# Side-chain chemistry of a minibinder against a heavy-metal-associated domain

A surface that mixes carboxylates, small hydrophobic groups and exposed backbone poses a problem of compensation: a binder must cover its nonpolar parts while replacing the water that its polar groups lose. The target here, a heavy-metal-associated domain-containing protein from Xanthomonadaceae, presents such a surface to a 71-residue minibinder. All structures and binding effects described below are computed, and none is measured.

Target sequence: MEFHVRASRPLPPLAIIEDALLAFDPASVVDLDLVQGLRVNAAIDAAQLVELLNGVGGHVLPDEVEQQPSVCCGGCSG

Starting binder: SLSPKERLIVLEKAIAVHTAKANEAAAELKEMAANGEEGSPEFRSKFNRFIKYNEALETLQKEYDEIRAQL

In silico complex, binder last:
Amino acid sequence: MEFHVRASRPLPPLAIIEDALLAFDPASVVDLDLVQGLRVNAAIDAAQLVELLNGVGGHVLPDEVEQQPSVCCGGCSG
Amino acid sequence: SLSPKERLIVLEKAIAVHTAKANEAAAELKEMAANGEEGSPEFRSKFNRFIKYNEALETLQKEYDEIRAQL
């Protein structure tokens, strides 16, 4: 699942966030975008992502995490 | 939940991304070493990230091989 996190407060360093995500899901990918904020692709729920970010020193509210729509891949016509 | 074939696709993409990050980290570490910065906190942090990427790659490769063997 893909998430965009647009925190009102400064996030921890990307390296810290990435280390936590890799410990949770080795297939996770994280990036920081100037417009969209923190972008996370991982096998994680929004609630788990909030807890993970706050566990490493973030101040993230559940409302600040936006799950992106899943795009159907393969198997779909079109 | 993903089918095994869909999981393999995710793993291939993740392996590619982490390989690129590991290579970039290695290049930065080489540049820092050339500048005499091997003792700096920045070098130590980047080195830890390089190690983390390589550990993740090892885990991803093992999972990839396990799933492929079951197909």

The target site comprises a helix bearing Ala15, Glu18, Asp19 and Leu22, a loop from Asp25 to Ser28, and a strand containing Val29 and Val30. Two binder helices lie against it. Each round mutates the incumbent, the best design so far, and is judged against it.

## Round 1: Ile9 to Ala and Lys13 to Ile

Ile9 and Lys13, in the binder's first helix, make no lasting contact with the target. According to the prediction, the variant with Ala9 and Ile13 binds about as well as the incumbent, which stays. Neither new residue engages the target. Binder Arg49 loses its hydrogen bond to the backbone of target Ala15, and binder Tyr53 its packing against target Leu22, at no evident cost.

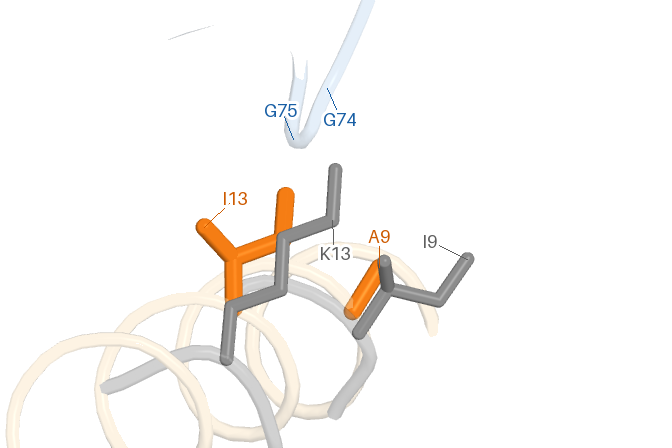
Ile9 to Ala and Lys13 to Ile, with old side chains gray, new ones orange, and target Gly74 and Gly75 blue. Dashes in these pictures mark polar contacts in a single prediction; the text follows the consensus of the predictions, so the two can differ.

## Round 2: His18 to Asp

Binder His18, in the first helix, rests against target Leu22 and hydrogen-bonds to the backbone of target Ser28. After mutation to Asp, the binder is predicted to hold the target far more loosely than the incumbent does. No reliable bound arrangement emerges. Aspartate probably cannot reproduce the ring's packing and hydrogen bonding.

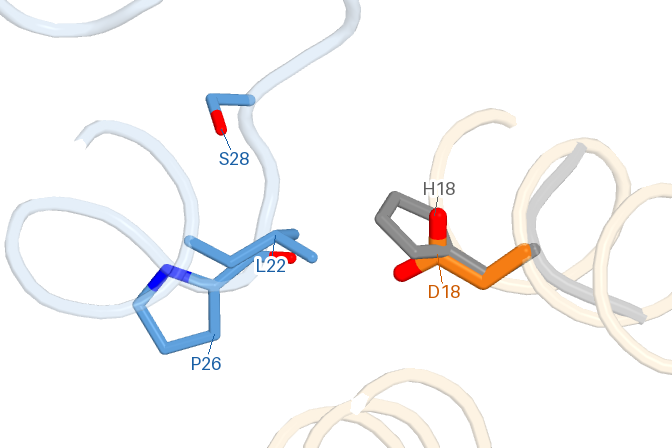
His18 to Asp, overlaid on the incumbent's pose, with target Leu22, Pro26 and Ser28.

## Round 3: Lys13 to Ile

Binder Lys13, which has no steady target partner, now changes alone. Isoleucine is expected to leave the binder about as potent as the incumbent, and is not kept. Ile13 also finds no partner. The contacts lost in round 1 disappear again, as does the bond from binder His18 to target Ser28.

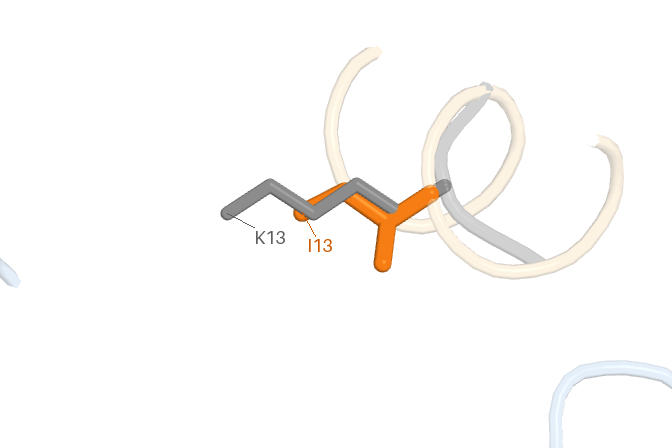
Lys13 to Ile, with no target residue near enough to draw.

## Round 4: Lys21 to Arg and Tyr53 to Leu

Binder Lys21, in the first helix, forms a salt bridge with target Glu18 and a hydrogen bond to the backbone of target Val30. Binder Tyr53, in the second, hydrogen-bonds to that glutamate and packs against it and target Leu22. Once Arg21 and Leu53 are introduced, the design becomes a tighter predicted binder and the new incumbent.

Arg21 keeps the lysine's interactions, whereas Leu53 only grazes the tyrosine's partners. Binder His18 gains a hydrogen bond to the backbone of target Pro26, and binder Lys52 a salt bridge with target Asp19, while binder Arg49 loses its bond to target Ala15. This round alone cannot credit either mutation.

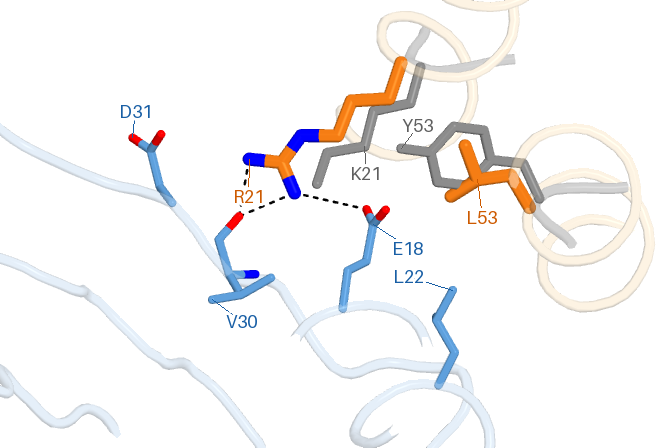
Lys21 to Arg and Tyr53 to Leu, with target Glu18, Leu22, Val30 and Asp31.

## Round 5: Lys52 to Gly

Binder Lys52, in the second helix, lies against target Asp19 and pairs with its charge. The modelled complex with the Gly52 variant is less tight than the incumbent's. Glycine merely brushes target Leu22. The missing salt bridge is a likely cause, and glycine's flexibility may also destabilize the helix.

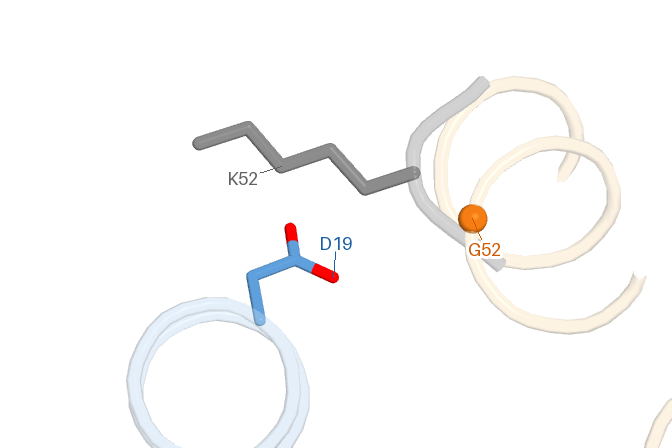
Lys52 to Gly, with target Asp19.

## Round 6: Lys13 to Ile

Binder Lys13 still lacks a steady target contact in the incumbent carrying Arg21 and Leu53. Here, isoleucine is predicted to render the binder more potent, and it is carried forward. Ile13 makes no lasting contact either, so the interface does not explain the gain. Comparison with round 3 suggests that a mutation's effect can depend on the surrounding sequence.

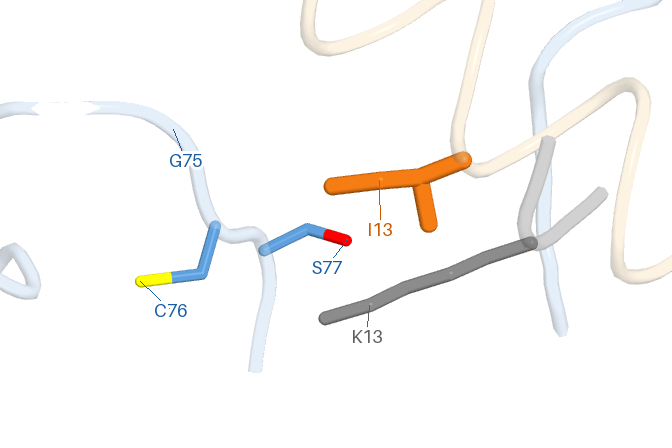
Lys13 to Ile, with target Gly75, Cys76 and Ser77.

## Round 7: Arg21 to Lys

Binder Arg21 links target Glu18 with the backbone of target Val30. According to the prediction, the Lys21 variant binds worse than the incumbent. Lysine retains the salt bridge but loses the backbone hydrogen bond. Since it makes that bond in the starting design, arginine's longer reach and broader array of donors probably just make both partners easier to hold at once.

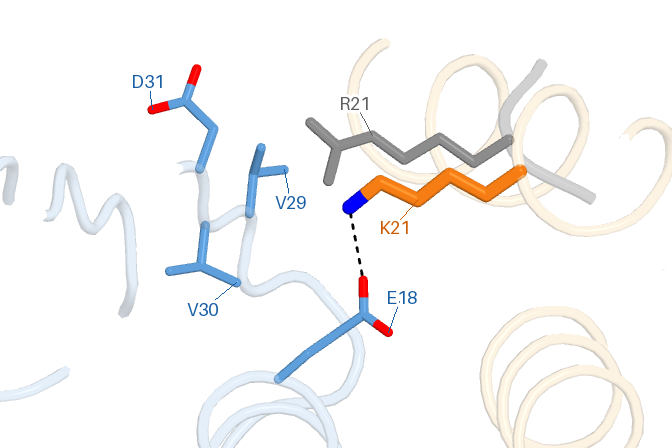
Arg21 to Lys, with target Glu18, Val29, Val30 and Asp31.

## Round 8: Lys52 to Glu

In the present incumbent, binder Lys52 has only glancing contact with target Asp19. After mutation to Glu, the binder's computed hold is far looser, and no dependable pose is found. Repulsion between carboxylates is the likely reason. It would explain why reversing this charge appears costlier than removing it, even where direct contact is light.

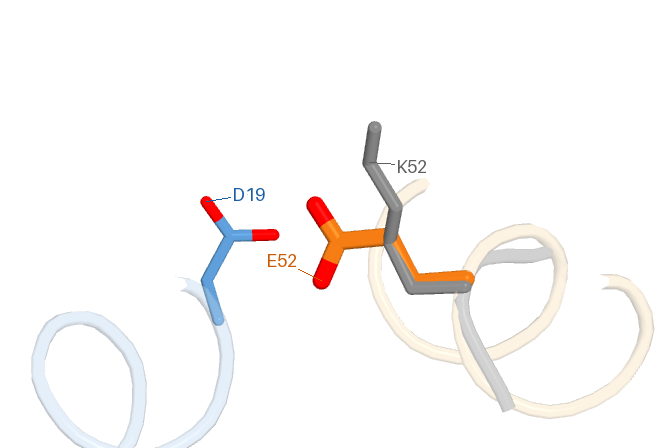
Lys52 to Glu, overlaid on the incumbent's pose, with target Asp19.

## Round 9: His18 to Glu and Lys52 to His

Binder His18 touches target Leu22 and bonds to the target backbone at Pro26 and Ser28, while binder Lys52 skims target Asp19. Glutamate and histidine in their respective places are predicted to render the binder far less potent than the incumbent. The variant has no well-defined placement. Both changes shift its charge toward the negative near an acidic site, but their effects cannot be separated here.

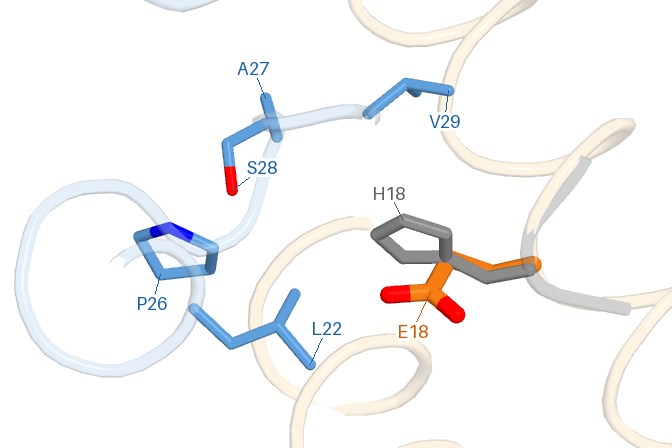
His18 to Glu, overlaid on the incumbent's pose, with target Leu22 and Pro26 through Val29.

## Round 10: Arg49 to Tyr

Binder Arg49, in the second helix, forms a salt bridge with target Glu18. Once Tyr is introduced, the design becomes a far weaker predicted binder. Tyr49 still reaches the glutamate, packing against it and donating a hydrogen bond. A neutral donor thus seems a poor substitute for positive charge at this position.

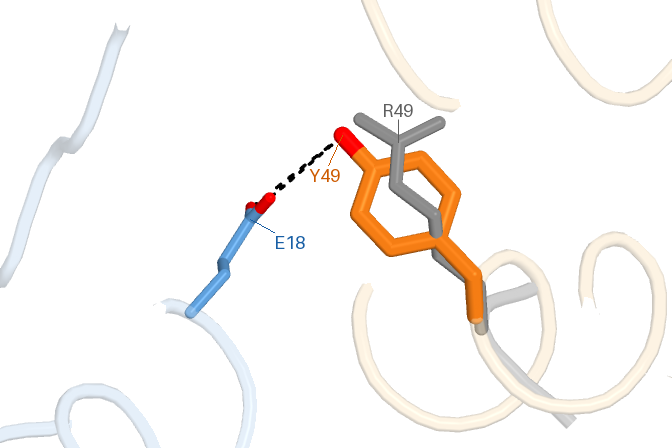
Arg49 to Tyr, with target Glu18.

## Round 11: Ala14 to Val

Binder Ala14, in the first helix, sits against target Ala27. The complex with the Val14 variant is computed to be far less tight than the incumbent's, and its geometry is uncertain. The helix probably approaches the target loop closely enough to admit a methyl group but exclude a branched side chain.

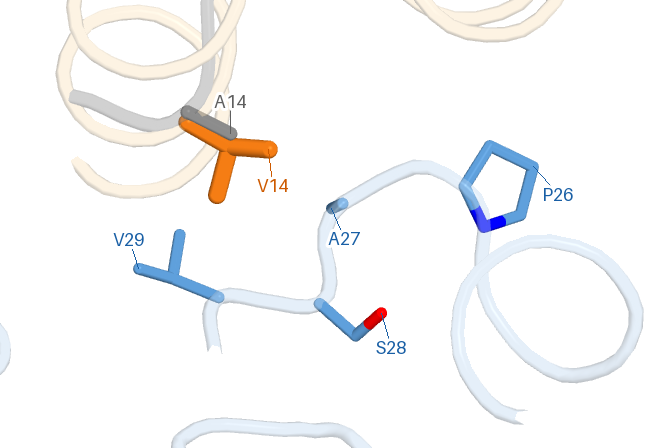
Ala14 to Val, overlaid on the incumbent's pose, with target Pro26 through Val29.

## Round 12: Ile13 to Lys and Arg49 to Met

Binder Ile13 has no steady target partner, whereas binder Arg49 pairs with target Glu18. According to the prediction, the variant with Lys13 and Met49 binds far worse than the incumbent. It cannot be positioned reliably. Methionine lacks the charge for a salt bridge, but Lys13 also undoes the gain of round 6, so both may contribute.

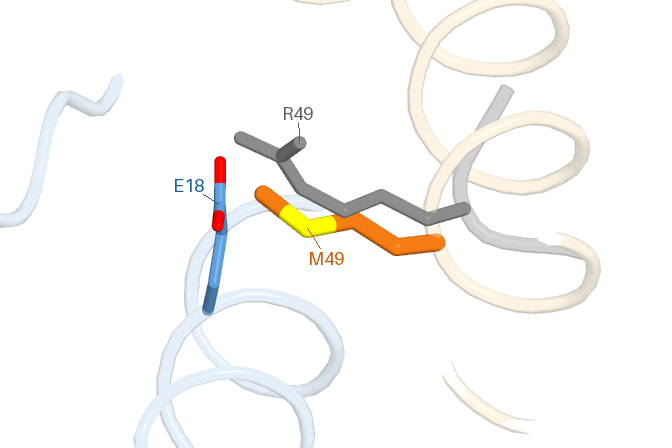
Arg49 to Met, with target Glu18.

## Round 13: His18 to Glu

Binder His18, which contacts target Leu22 and the loop backbone, now changes alone. After mutation to Glu, the binder is expected to hold on far more loosely, with no settled pose. This mutation would therefore suffice for the large loss in round 9. Although longer than aspartate, glutamate fares similarly, perhaps because neither carboxylate can donate a hydrogen bond to backbone carbonyls.

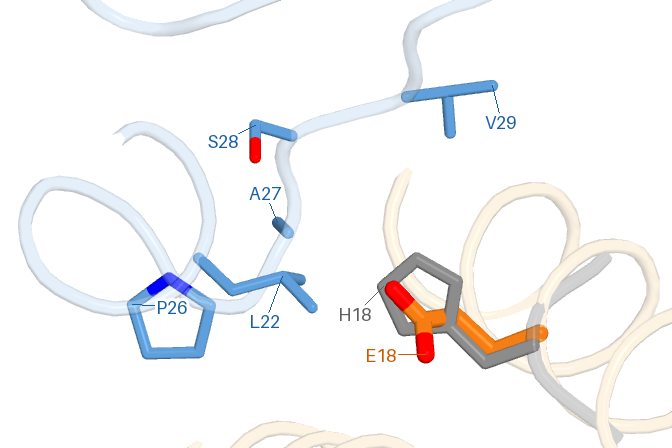
His18 to Glu, overlaid on the incumbent's pose, with target Leu22 and Pro26 through Val29.

## Round 14: Leu53 to Tyr

Binder Leu53 makes only marginal contact with target Glu18 and Leu22. Returning it to Tyr is predicted to render the binder more potent, and this variant becomes the incumbent. Tyr53 packs against target Glu18 and hydrogen-bonds to it, a combination unavailable to leucine and a plausible source of the gain.

Elsewhere, binder Arg7 gains a salt bridge with target Asp25 and binder Arg49 settles against target Ala15, while binder Ala56 loses its packing with target Pro26. Together with round 7, this suggests that round 4 benefits from Arg21 in spite of Leu53.

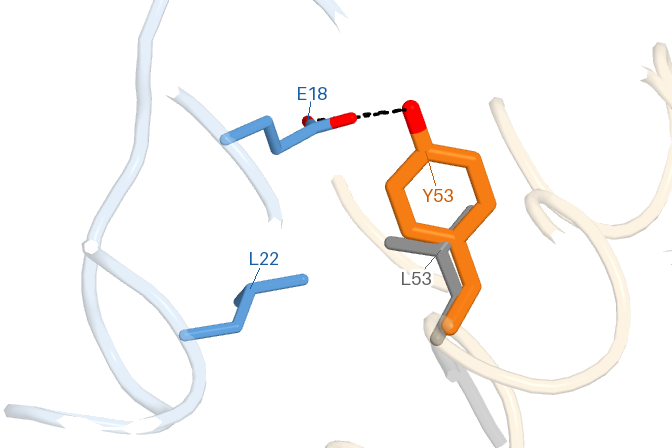
Leu53 to Tyr, with target Glu18 and Leu22.

## Round 15: His18 to Ile

Binder His18 still adjoins target Leu22 and bonds to the target backbone at Pro26 and Ser28. Once Ile is introduced, the modelled binding becomes far weaker, and no trustworthy pose results. Isoleucine is uncharged, so negative charge is unlikely to be the whole explanation at this position. All the replacements tried lack histidine's flat ring and its hydrogen-bond donor.

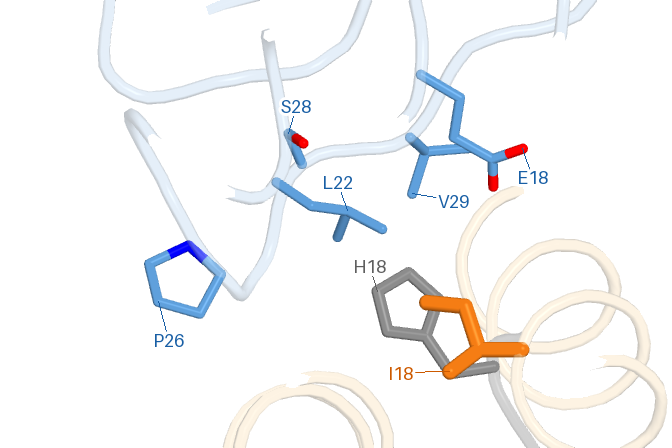
His18 to Ile, with target Glu18, Leu22, Pro26, Ser28 and Val29.

## Round 16: Leu60 to Asn

Binder Leu60, in the second helix, covers target Pro26 and Ala27. The predicted complex with the Asn60 variant is tighter than the incumbent's, and the mutation is kept. Asn60 hydrogen-bonds to the backbone of target Pro26, whose carbonyl may be better served by an amide than by hydrocarbon. Binder His18 gives up its own bond to that proline and its contact with target Leu22, and now leans on target Ala27.

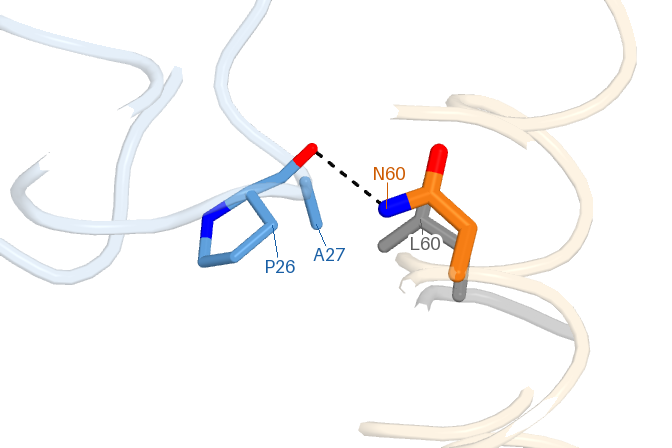
Leu60 to Asn, with target Pro26 and Ala27.

## Round 17: Arg49 to Tyr

Binder Arg49 now rests on target Ala15 and forms salt bridges with target Glu18 and Asp19. According to the prediction, the Tyr49 variant binds far worse than the incumbent. This time it has no reliable pose. As in round 10, the likely cause is the loss of a cation facing the target's acidic helix.

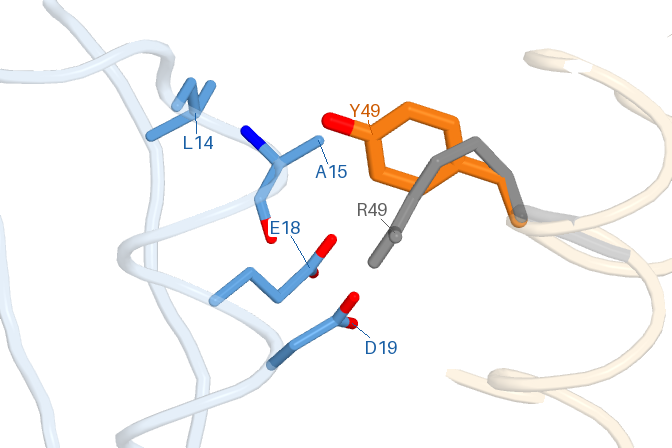
Arg49 to Tyr, overlaid on the incumbent's pose, with target Leu14, Ala15, Glu18 and Asp19.

## Round 18: Ala14 to Trp and Ala56 to Leu

Binder Ala14 abuts target Ala27, and binder Ala56, in the second helix, lightly touches target Leu22 and Pro26. After mutation to Trp14 and Leu56, the binder's computed hold is far looser than the incumbent's, and its placement is unresolved. Crowding by tryptophan would agree with the valine result, but the effect of Leu56 is not isolated.

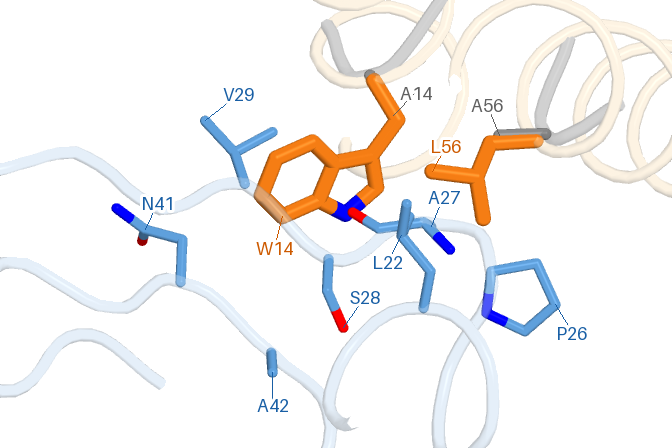
Ala14 to Trp and Ala56 to Leu, overlaid on the incumbent's pose, with target Leu22, Pro26 through Val29, Asn41 and Ala42.

## The resulting design and the target's preferences

The best design overall is that of round 16, which is predicted to bind far better than the start. It carries Lys13 to Ile, Lys21 to Arg and Leu60 to Asn.

Final binder: SLSPKERLIVLEIAIAVHTARANEAAAELKEMAANGEEGSPEFRSKFNRFIKYNEALETNQKEYDEIRAQL

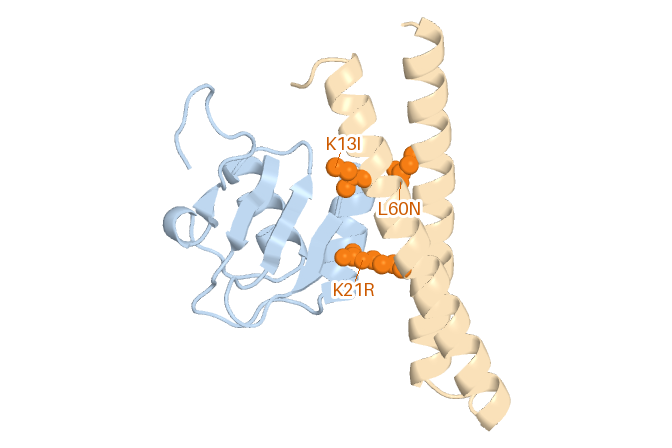
The final complex, with the target pale blue, the binder pale orange and side chains that differ from the start as orange spheres.

Opposite the target's Glu18 and Asp19, the predictions favor positive charge on the binder: arginine at 49, arginine over lysine at 21, and lysine at 52. They also prefer tyrosine to leucine at binder position 53, where it offers both packing and a hydrogen bond.

Along the target loop, they favor a close fit and backbone hydrogen bonds, supplied by binder Ala14, His18 and Asn60. Binder Arg7, Val17 and Thr59 contact target Asp25, Val29 and Pro26, respectively, but their importance is untested. Binder Ile13 helps in one sequence context without a steady contact.

The predictions disfavor enlarging the binder's Ala14, replacing its His18 with an acidic or aliphatic residue, and removing positive charge at its positions 49 and 52. A carboxylate at 52, facing one of the target's own, is especially costly.